# Tuning a helical minibinder against a NUDIX hydrolase

The starting design was a 68-residue minibinder that laid its first two helices against a NUDIX hydrolase from Gammaproteobacteria. All structures and mutation effects described here were computed, and none was measured in an experiment.

Target sequence: MTISRERTCVLCLRGNQLLAIEMEDPMTTKRYWSFPGGGVEETETPEDCAVRETLEESGYQVALTSDAFTNNYRFRWNGNTYDCTTHWYMAELASEEKGQVYDEAYILQSSWLAWPRCRQLFLFNPGIVAALDHWLPINA

Starting binder: QDKFTKEELEELIEDAQDALYQFDLSVDEALKFVQMILKEMKEVMSEKQFKYFVEKFMEAYEEWLKEQ

The binder's Leu12, Asp15, Ala16, Ala19, Phe23, Phe33 and Ile37 surrounded Phe124, in a loop of the target. At the end of helix 1, binder Gln22 and the nearby Asp24 met the target strand carrying Arg74 and Arg76. Salt bridges tied binder Asp15 and Asp18 to target Lys30, Asp24 to target Arg74, and Glu40 to target Arg119.

Each variant was made from the incumbent, the best design at that point, and compared with it. Residues below belong to the binder unless assigned to the target.

## The nonpolar face around target Phe124

The first variant combined Phe23→Trp and Ile37→Phe. Phe23, on helix 1, had packed against target Phe75, Phe124, Asn125 and Pro126, and Ile37, on helix 2, against target Leu123 and Phe124. The pair was predicted to destabilize the complex. No reliable binding geometry emerged, so neither mutation could be singled out.

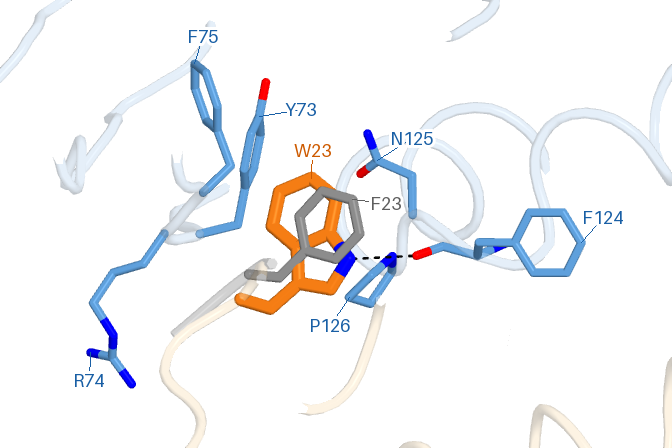
Phe23→Trp near target Phe75, Phe124 and Pro126, with the old side chain in gray, the new one in orange and target residues in blue. Dashes in these pictures mark polar contacts in a single prediction; the text follows the consensus of the predictions, so the two can differ.

Ile37→Val and Glu40→Phe changed two residues that lay against target Leu123, with Glu40 also bridging to target Arg119. Computed binding went down. The binder's placement was uncertain, but phenylalanine cannot form a salt bridge and valine offers less packing surface, and either may have mattered.

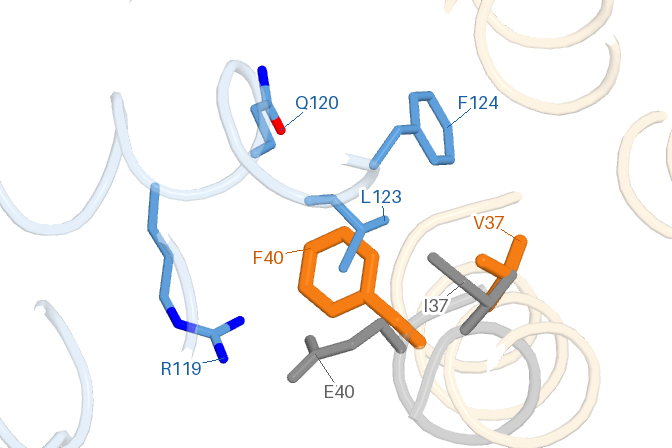
Glu40→Phe and Ile37→Val beside target Arg119, Leu123 and Phe124.

Phe33→Tyr added a hydroxyl to a helix 2 ring that rested on target Phe124 and Pro126. This was a predicted gain, and the variant became the incumbent. Tyrosine kept the same partners, while Phe23 lost contact with target Phe124. No new hydrogen bond to the target appeared, leaving the gain unexplained.

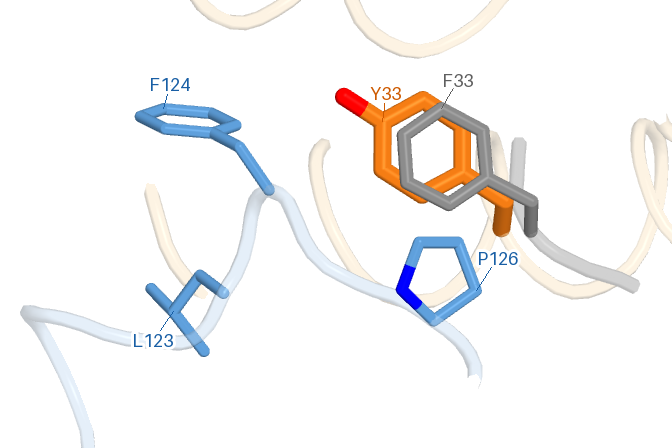
Phe33→Tyr with target Leu123, Phe124 and Pro126.

Tyr21→His came with Phe23→Arg. Tyr21 had only grazed target Arg76, whereas Phe23 sat against target Phe75, Asn125 and Pro126. The predicted loss was large, and the complex could not be modelled with confidence. Putting a charge in the largely nonpolar site of Phe23 was a plausible cause, though it was not tested alone.

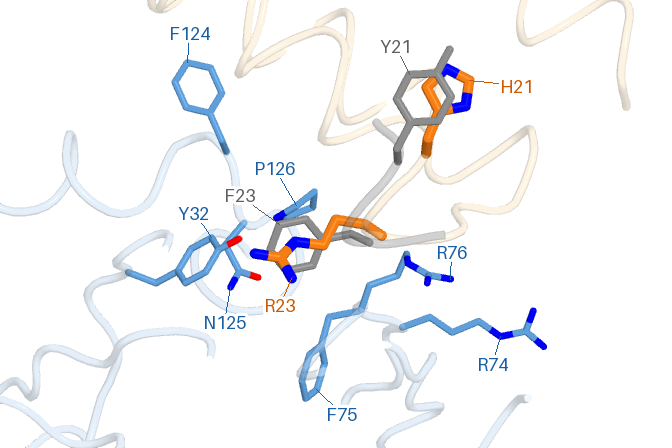
Phe23→Arg and Tyr21→His near target Phe75, Arg76 and Pro126.

## Helix 1 and its neighbors, from target Lys30 to Pro126

Asp15→Lys reversed the charge of a residue that paired with target Lys30 and touched target Phe124. It was accompanied by Val44→Leu, at a helix 2 position with no lasting target contact. The variant was predicted to bind more tightly, and both mutations were carried forward. Lys15 gave up the salt bridge but stayed on target Phe124, which Met41 now reached too, and Leu44 brushed target Gln120 and Leu123. Extra nonpolar packing may have outweighed the lost charge pair.

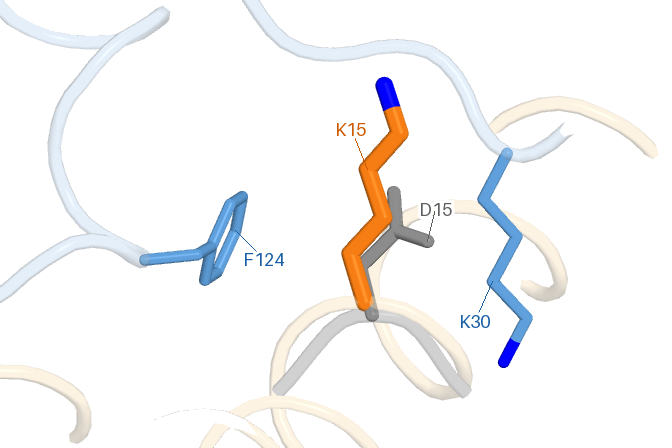
Asp15→Lys with target Lys30 and Phe124.

Phe23→Trp and Tyr33→His replaced two rings that touched target Pro126, with Phe23 also meeting target Phe75 and Asn125. Together they were expected to hurt. Trp23 extended to target Tyr73, Gly127 and Ile128 and hydrogen-bonded to target Asn125, and His33 bonded to the backbone of target Phe124. Ile37, however, came away from target Leu123. The added contacts may not have made up for poorer packing along helix 2.

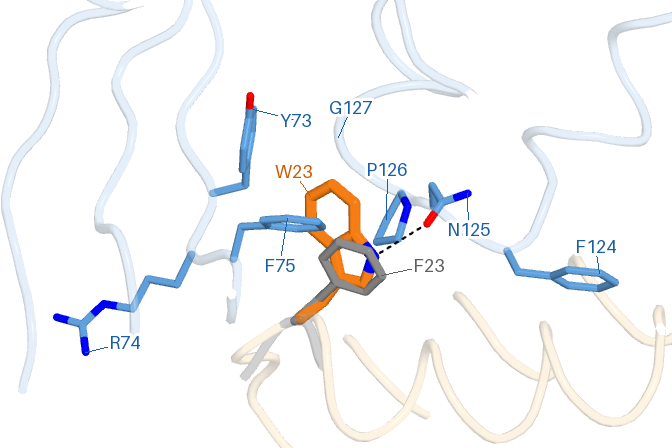
Phe23→Trp among target Tyr73, Phe75, Asn125, Pro126 and Gly127.

Lys15→Gln was then paired with Tyr33→His, at positions that touched target Phe124 and Pro126, respectively. The result was a predicted loss. Gln15 kept its contact, while His33 again bonded to the target backbone and Ile37 again left target Leu123. The repeated pattern suggested that the smaller, more polar histidine suited this site less than tyrosine, although neither variant isolated it.

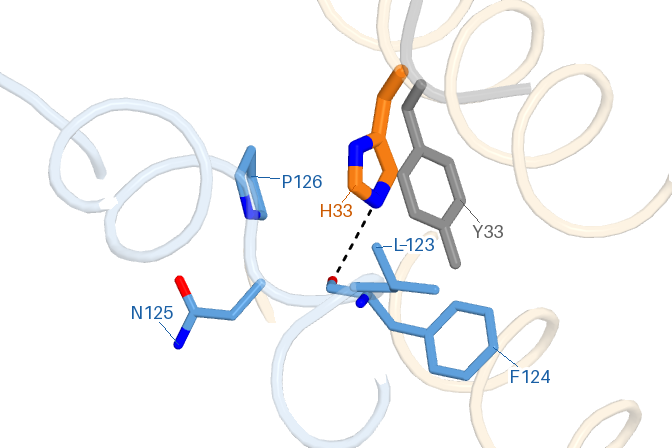
Tyr33→His beside target Leu123, Phe124, Asn125 and Pro126.

Gln22→Asn and Met36→Pro altered one residue on each contacting helix. Gln22 had packed against and hydrogen-bonded to target Tyr32, with a main-chain bond to target Arg76, and Met36 had leaned on target Leu123. Computed binding fell sharply. Asn22 kept the hydrogen bonds but not the packing, and Pro36 made no stable contact. Proline lacks the amide hydrogen a helix needs, so it may also have disturbed helix 2.

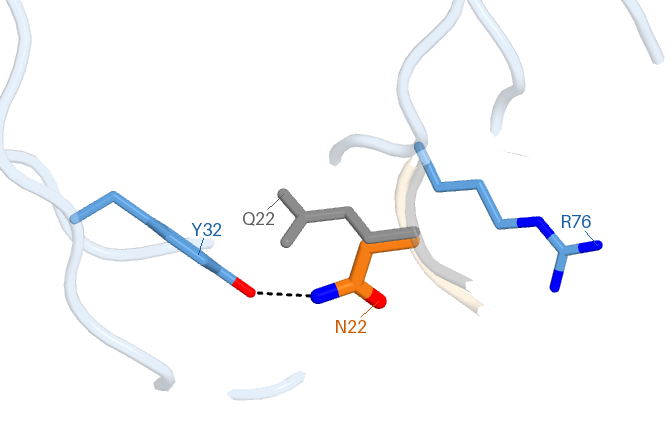
Gln22→Asn with target Tyr32 and Arg76.

## The edge from target Arg119 to Phe124

Leu12→Ile moved the branch point of a helix 1 side chain that touched target Phe124. Computed binding was essentially unchanged, and the incumbent stayed. Ile12 held the same contact and Phe23 regained target Phe124, so either isomer seemed adequate in this setting.

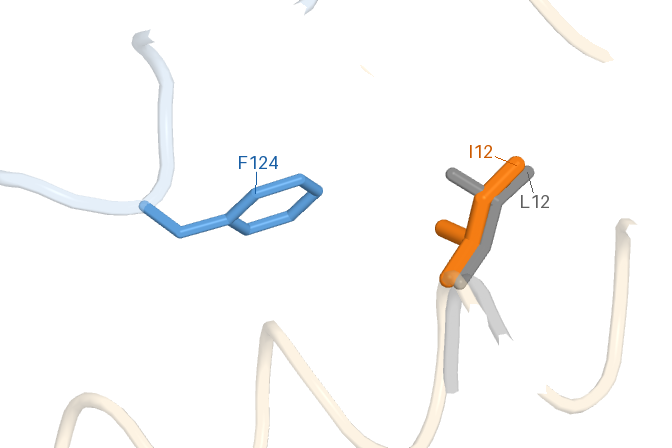
Leu12→Ile next to target Phe124.

Lys15→Arg and Leu44→Asp changed a residue lying on target Phe124 and another skimming target Gln120 and Leu123. This variant was predicted to bind much more weakly. Arg15 preserved its contact, while Asp44 had no lasting partner. So small a change in contacts did not explain the size of the loss, though aspartate's charge and poor helix propensity could have contributed.

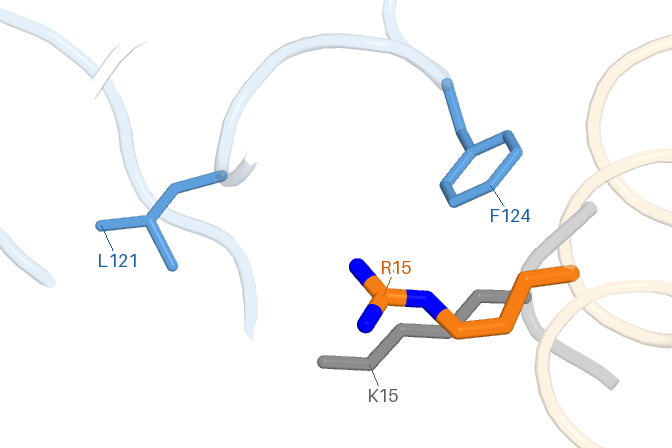
Lys15→Arg near target Leu121 and Phe124.

Leu12→Ile, on target Phe124, returned alongside Glu40→Asp, which shortened the residue that bridged to target Arg119 and touched target Leu123. The combination was predicted to destabilize the complex greatly, even though all those contacts persisted. Since Leu12→Ile alone had been neutral in this incumbent, the loss pointed to Asp40, by itself or in combination. The shorter side chain may have reached target Arg119 only with strained geometry.

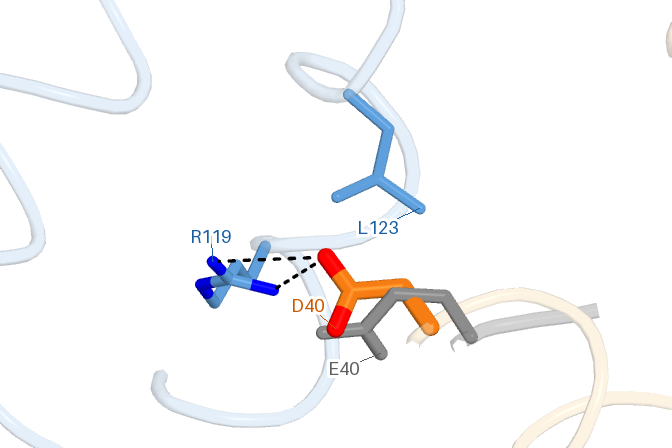
Glu40→Asp with target Arg119 and Leu123.

## The aromatic contacts on either side of target Phe124

Phe23→Trp was next combined with Met41→Trp on helix 2. Phe23 had contacted target Phe75, Asn125 and Pro126, and Met41 only target Phe124. Computed binding rose sharply, and the variant became the incumbent. Trp23 added target Tyr73, Gly127 and Ile128 and a hydrogen bond to the backbone of target Phe124. Trp41 covered target Gln120, Leu123 and Phe124. Glu14 also gained a salt bridge to target Lys30, and Gln22 shifted its packing from target Tyr32 to target Phe75. The broad indole rings probably buried more surface, but the credit belonged to the pair, since Trp23 had also appeared in predicted losses.

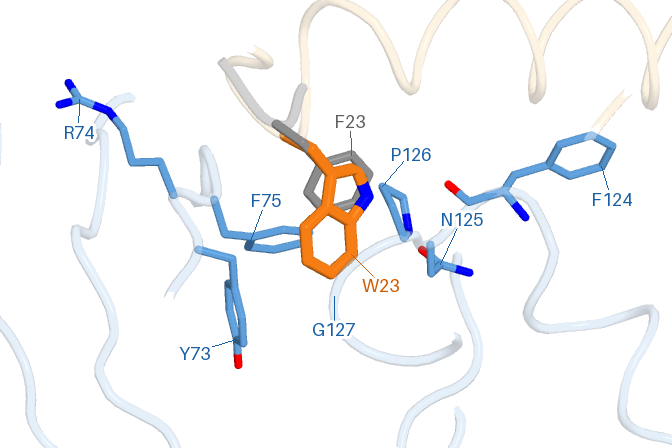
Phe23→Trp against target Tyr73, Phe75, Phe124, Pro126 and Gly127.

Phe4→Tyr, in a loop with no regular target contact, was tried with Trp23→Phe, which removed the indole spanning target Tyr73, Phe75 and the stretch from Asn125 to Ile128. The two were expected to hurt. Tyr4 gained a hydrogen bond to target Gln120, but Phe23 lacked the backbone bond and no longer reached target Tyr73, Gly127 or Ile128. That smaller footprint was the likelier cause.

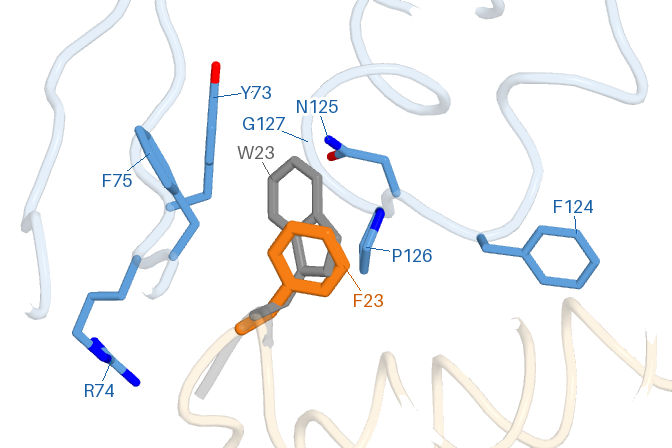
Trp23→Phe near target Tyr73, Phe75, Pro126 and Gly127.

Tyr21→Ile and Tyr33→Arg removed two aromatic rings. Tyr21 had made a backbone hydrogen bond to target Arg76, and Tyr33 had covered target Phe124 and Pro126. A large predicted loss followed, with no dependable model of the complex. Arginine was probably a poor match for that nonpolar surface, although Ile21 may have shared the blame.

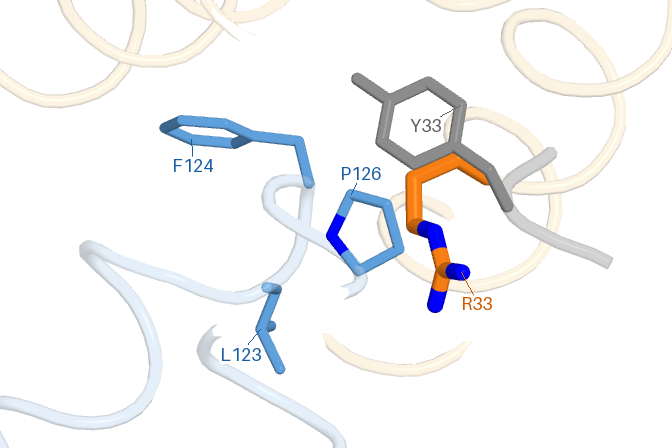
Tyr33→Arg beside target Leu123, Phe124 and Pro126.

## The periphery and the Leu12 contact

Gln49→Glu placed a charge on helix 3, where the glutamine had no lasting contact with the target. Predicted binding stayed about level, and the mutation was not kept. Glu49 found no partner either, which likely explained the indifference.

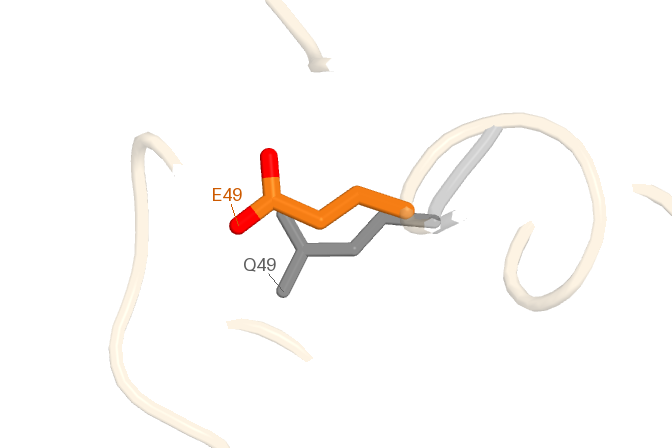
Gln49→Glu, with no target residue close enough to be drawn.

Glu43→Lys on helix 2 was combined with Gln49→Glu, and neither original residue engaged the target steadily. There was no appreciable change in computed binding, so the incumbent remained. Lys43 reached Ala140 at the target's C-terminus, a contact that apparently added little.

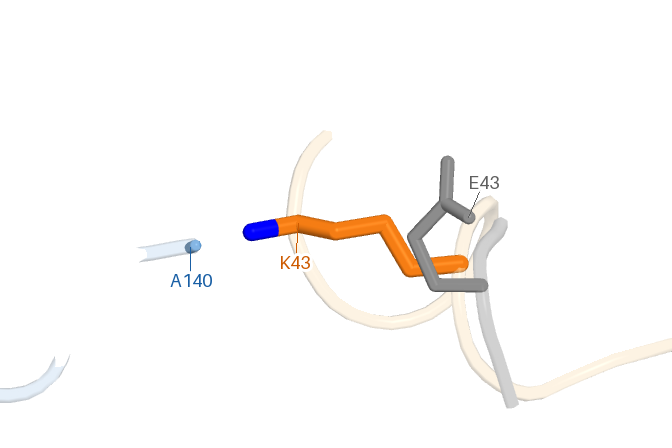
Glu43→Lys with target Ala140.

Leu12→Ile, at the contact with target Phe124, was paired with Glu62→Lys, at a helix 3 position outside the interface. The variant was predicted to bind more weakly. Ile12 kept its contact and Lys62 made none, but Gln22 lost target Phe75 and Trp23 lost target Tyr73 and Gly127, suggesting that helix 1 had shifted.

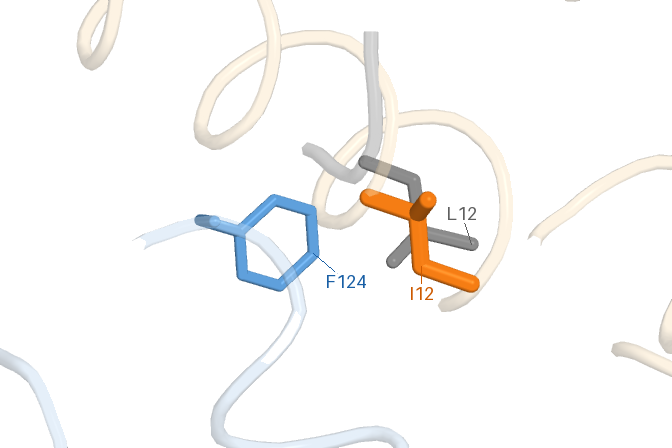
Leu12→Ile beside target Phe124.

Leu12→Ile was also made alone in this incumbent, where the leucine still lay on target Phe124. Computed binding went down. Ile12 retained that contact, yet Gln22 again left target Phe75, and Trp23 lost target Gly127 and Ile128. A swap that had been neutral earlier now carried a cost, perhaps because the interface with both tryptophans was less tolerant of a β-branched residue here.

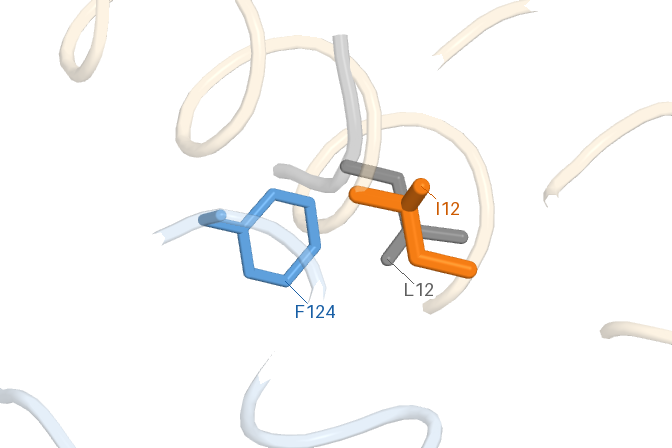
Leu12→Ile against target Phe124.

## The whole interface

The best design carried Asp15→Lys, Phe23→Trp, Phe33→Tyr, Met41→Trp and Val44→Leu. It was predicted to bind far more tightly than the starting design, and its interface was modelled with confidence.

Final binder: QDKFTKEELEELIEKAQDALYQWDLSVDEALKYVQMILKEWKELMSEKQFKYFVEKFMEAYEEWLKEQ

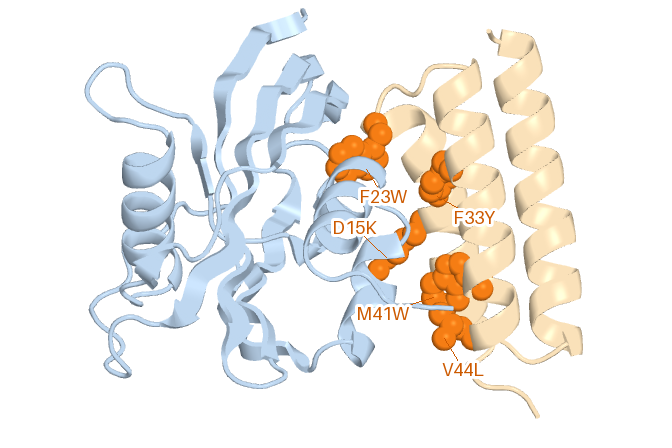
The final complex, with the target in pale blue, the binder in pale orange and the side chains that differ from the start as orange spheres.

The predictions favored a largely nonpolar enclosure for target Leu123 and Phe124, built from Leu12, Lys15, Ala16 and Ala19 on helix 1 and Tyr33, Met36, Ile37 and Trp41 on helix 2. They preferred tyrosine at position 33, over target Pro126, and tryptophans together at 23 and 41, with Trp23 spanning the target's strand and loop. Around this core, the best design held target Arg76 through backbone hydrogen bonds from Tyr21 and Gln22. It met basic target residues with acids: Glu14 and Asp18 for target Lys30, Asp24 for target Arg74, and a full-length glutamate at 40 for target Arg119.

The predictions argued against aspartate at 40 and, once the tryptophans were present, isoleucine at 12. Arginine at 23 or 33, histidine at 33, proline at 36, valine or phenylalanine at 37, phenylalanine at 40 and aspartate at 44 also looked worth avoiding, though each was seen only alongside another mutation. Charge changes at 43 and 49 offered no computed benefit, and extra hydrogen bonds did not rescue variants that lost packing around target Leu123 to Ile128.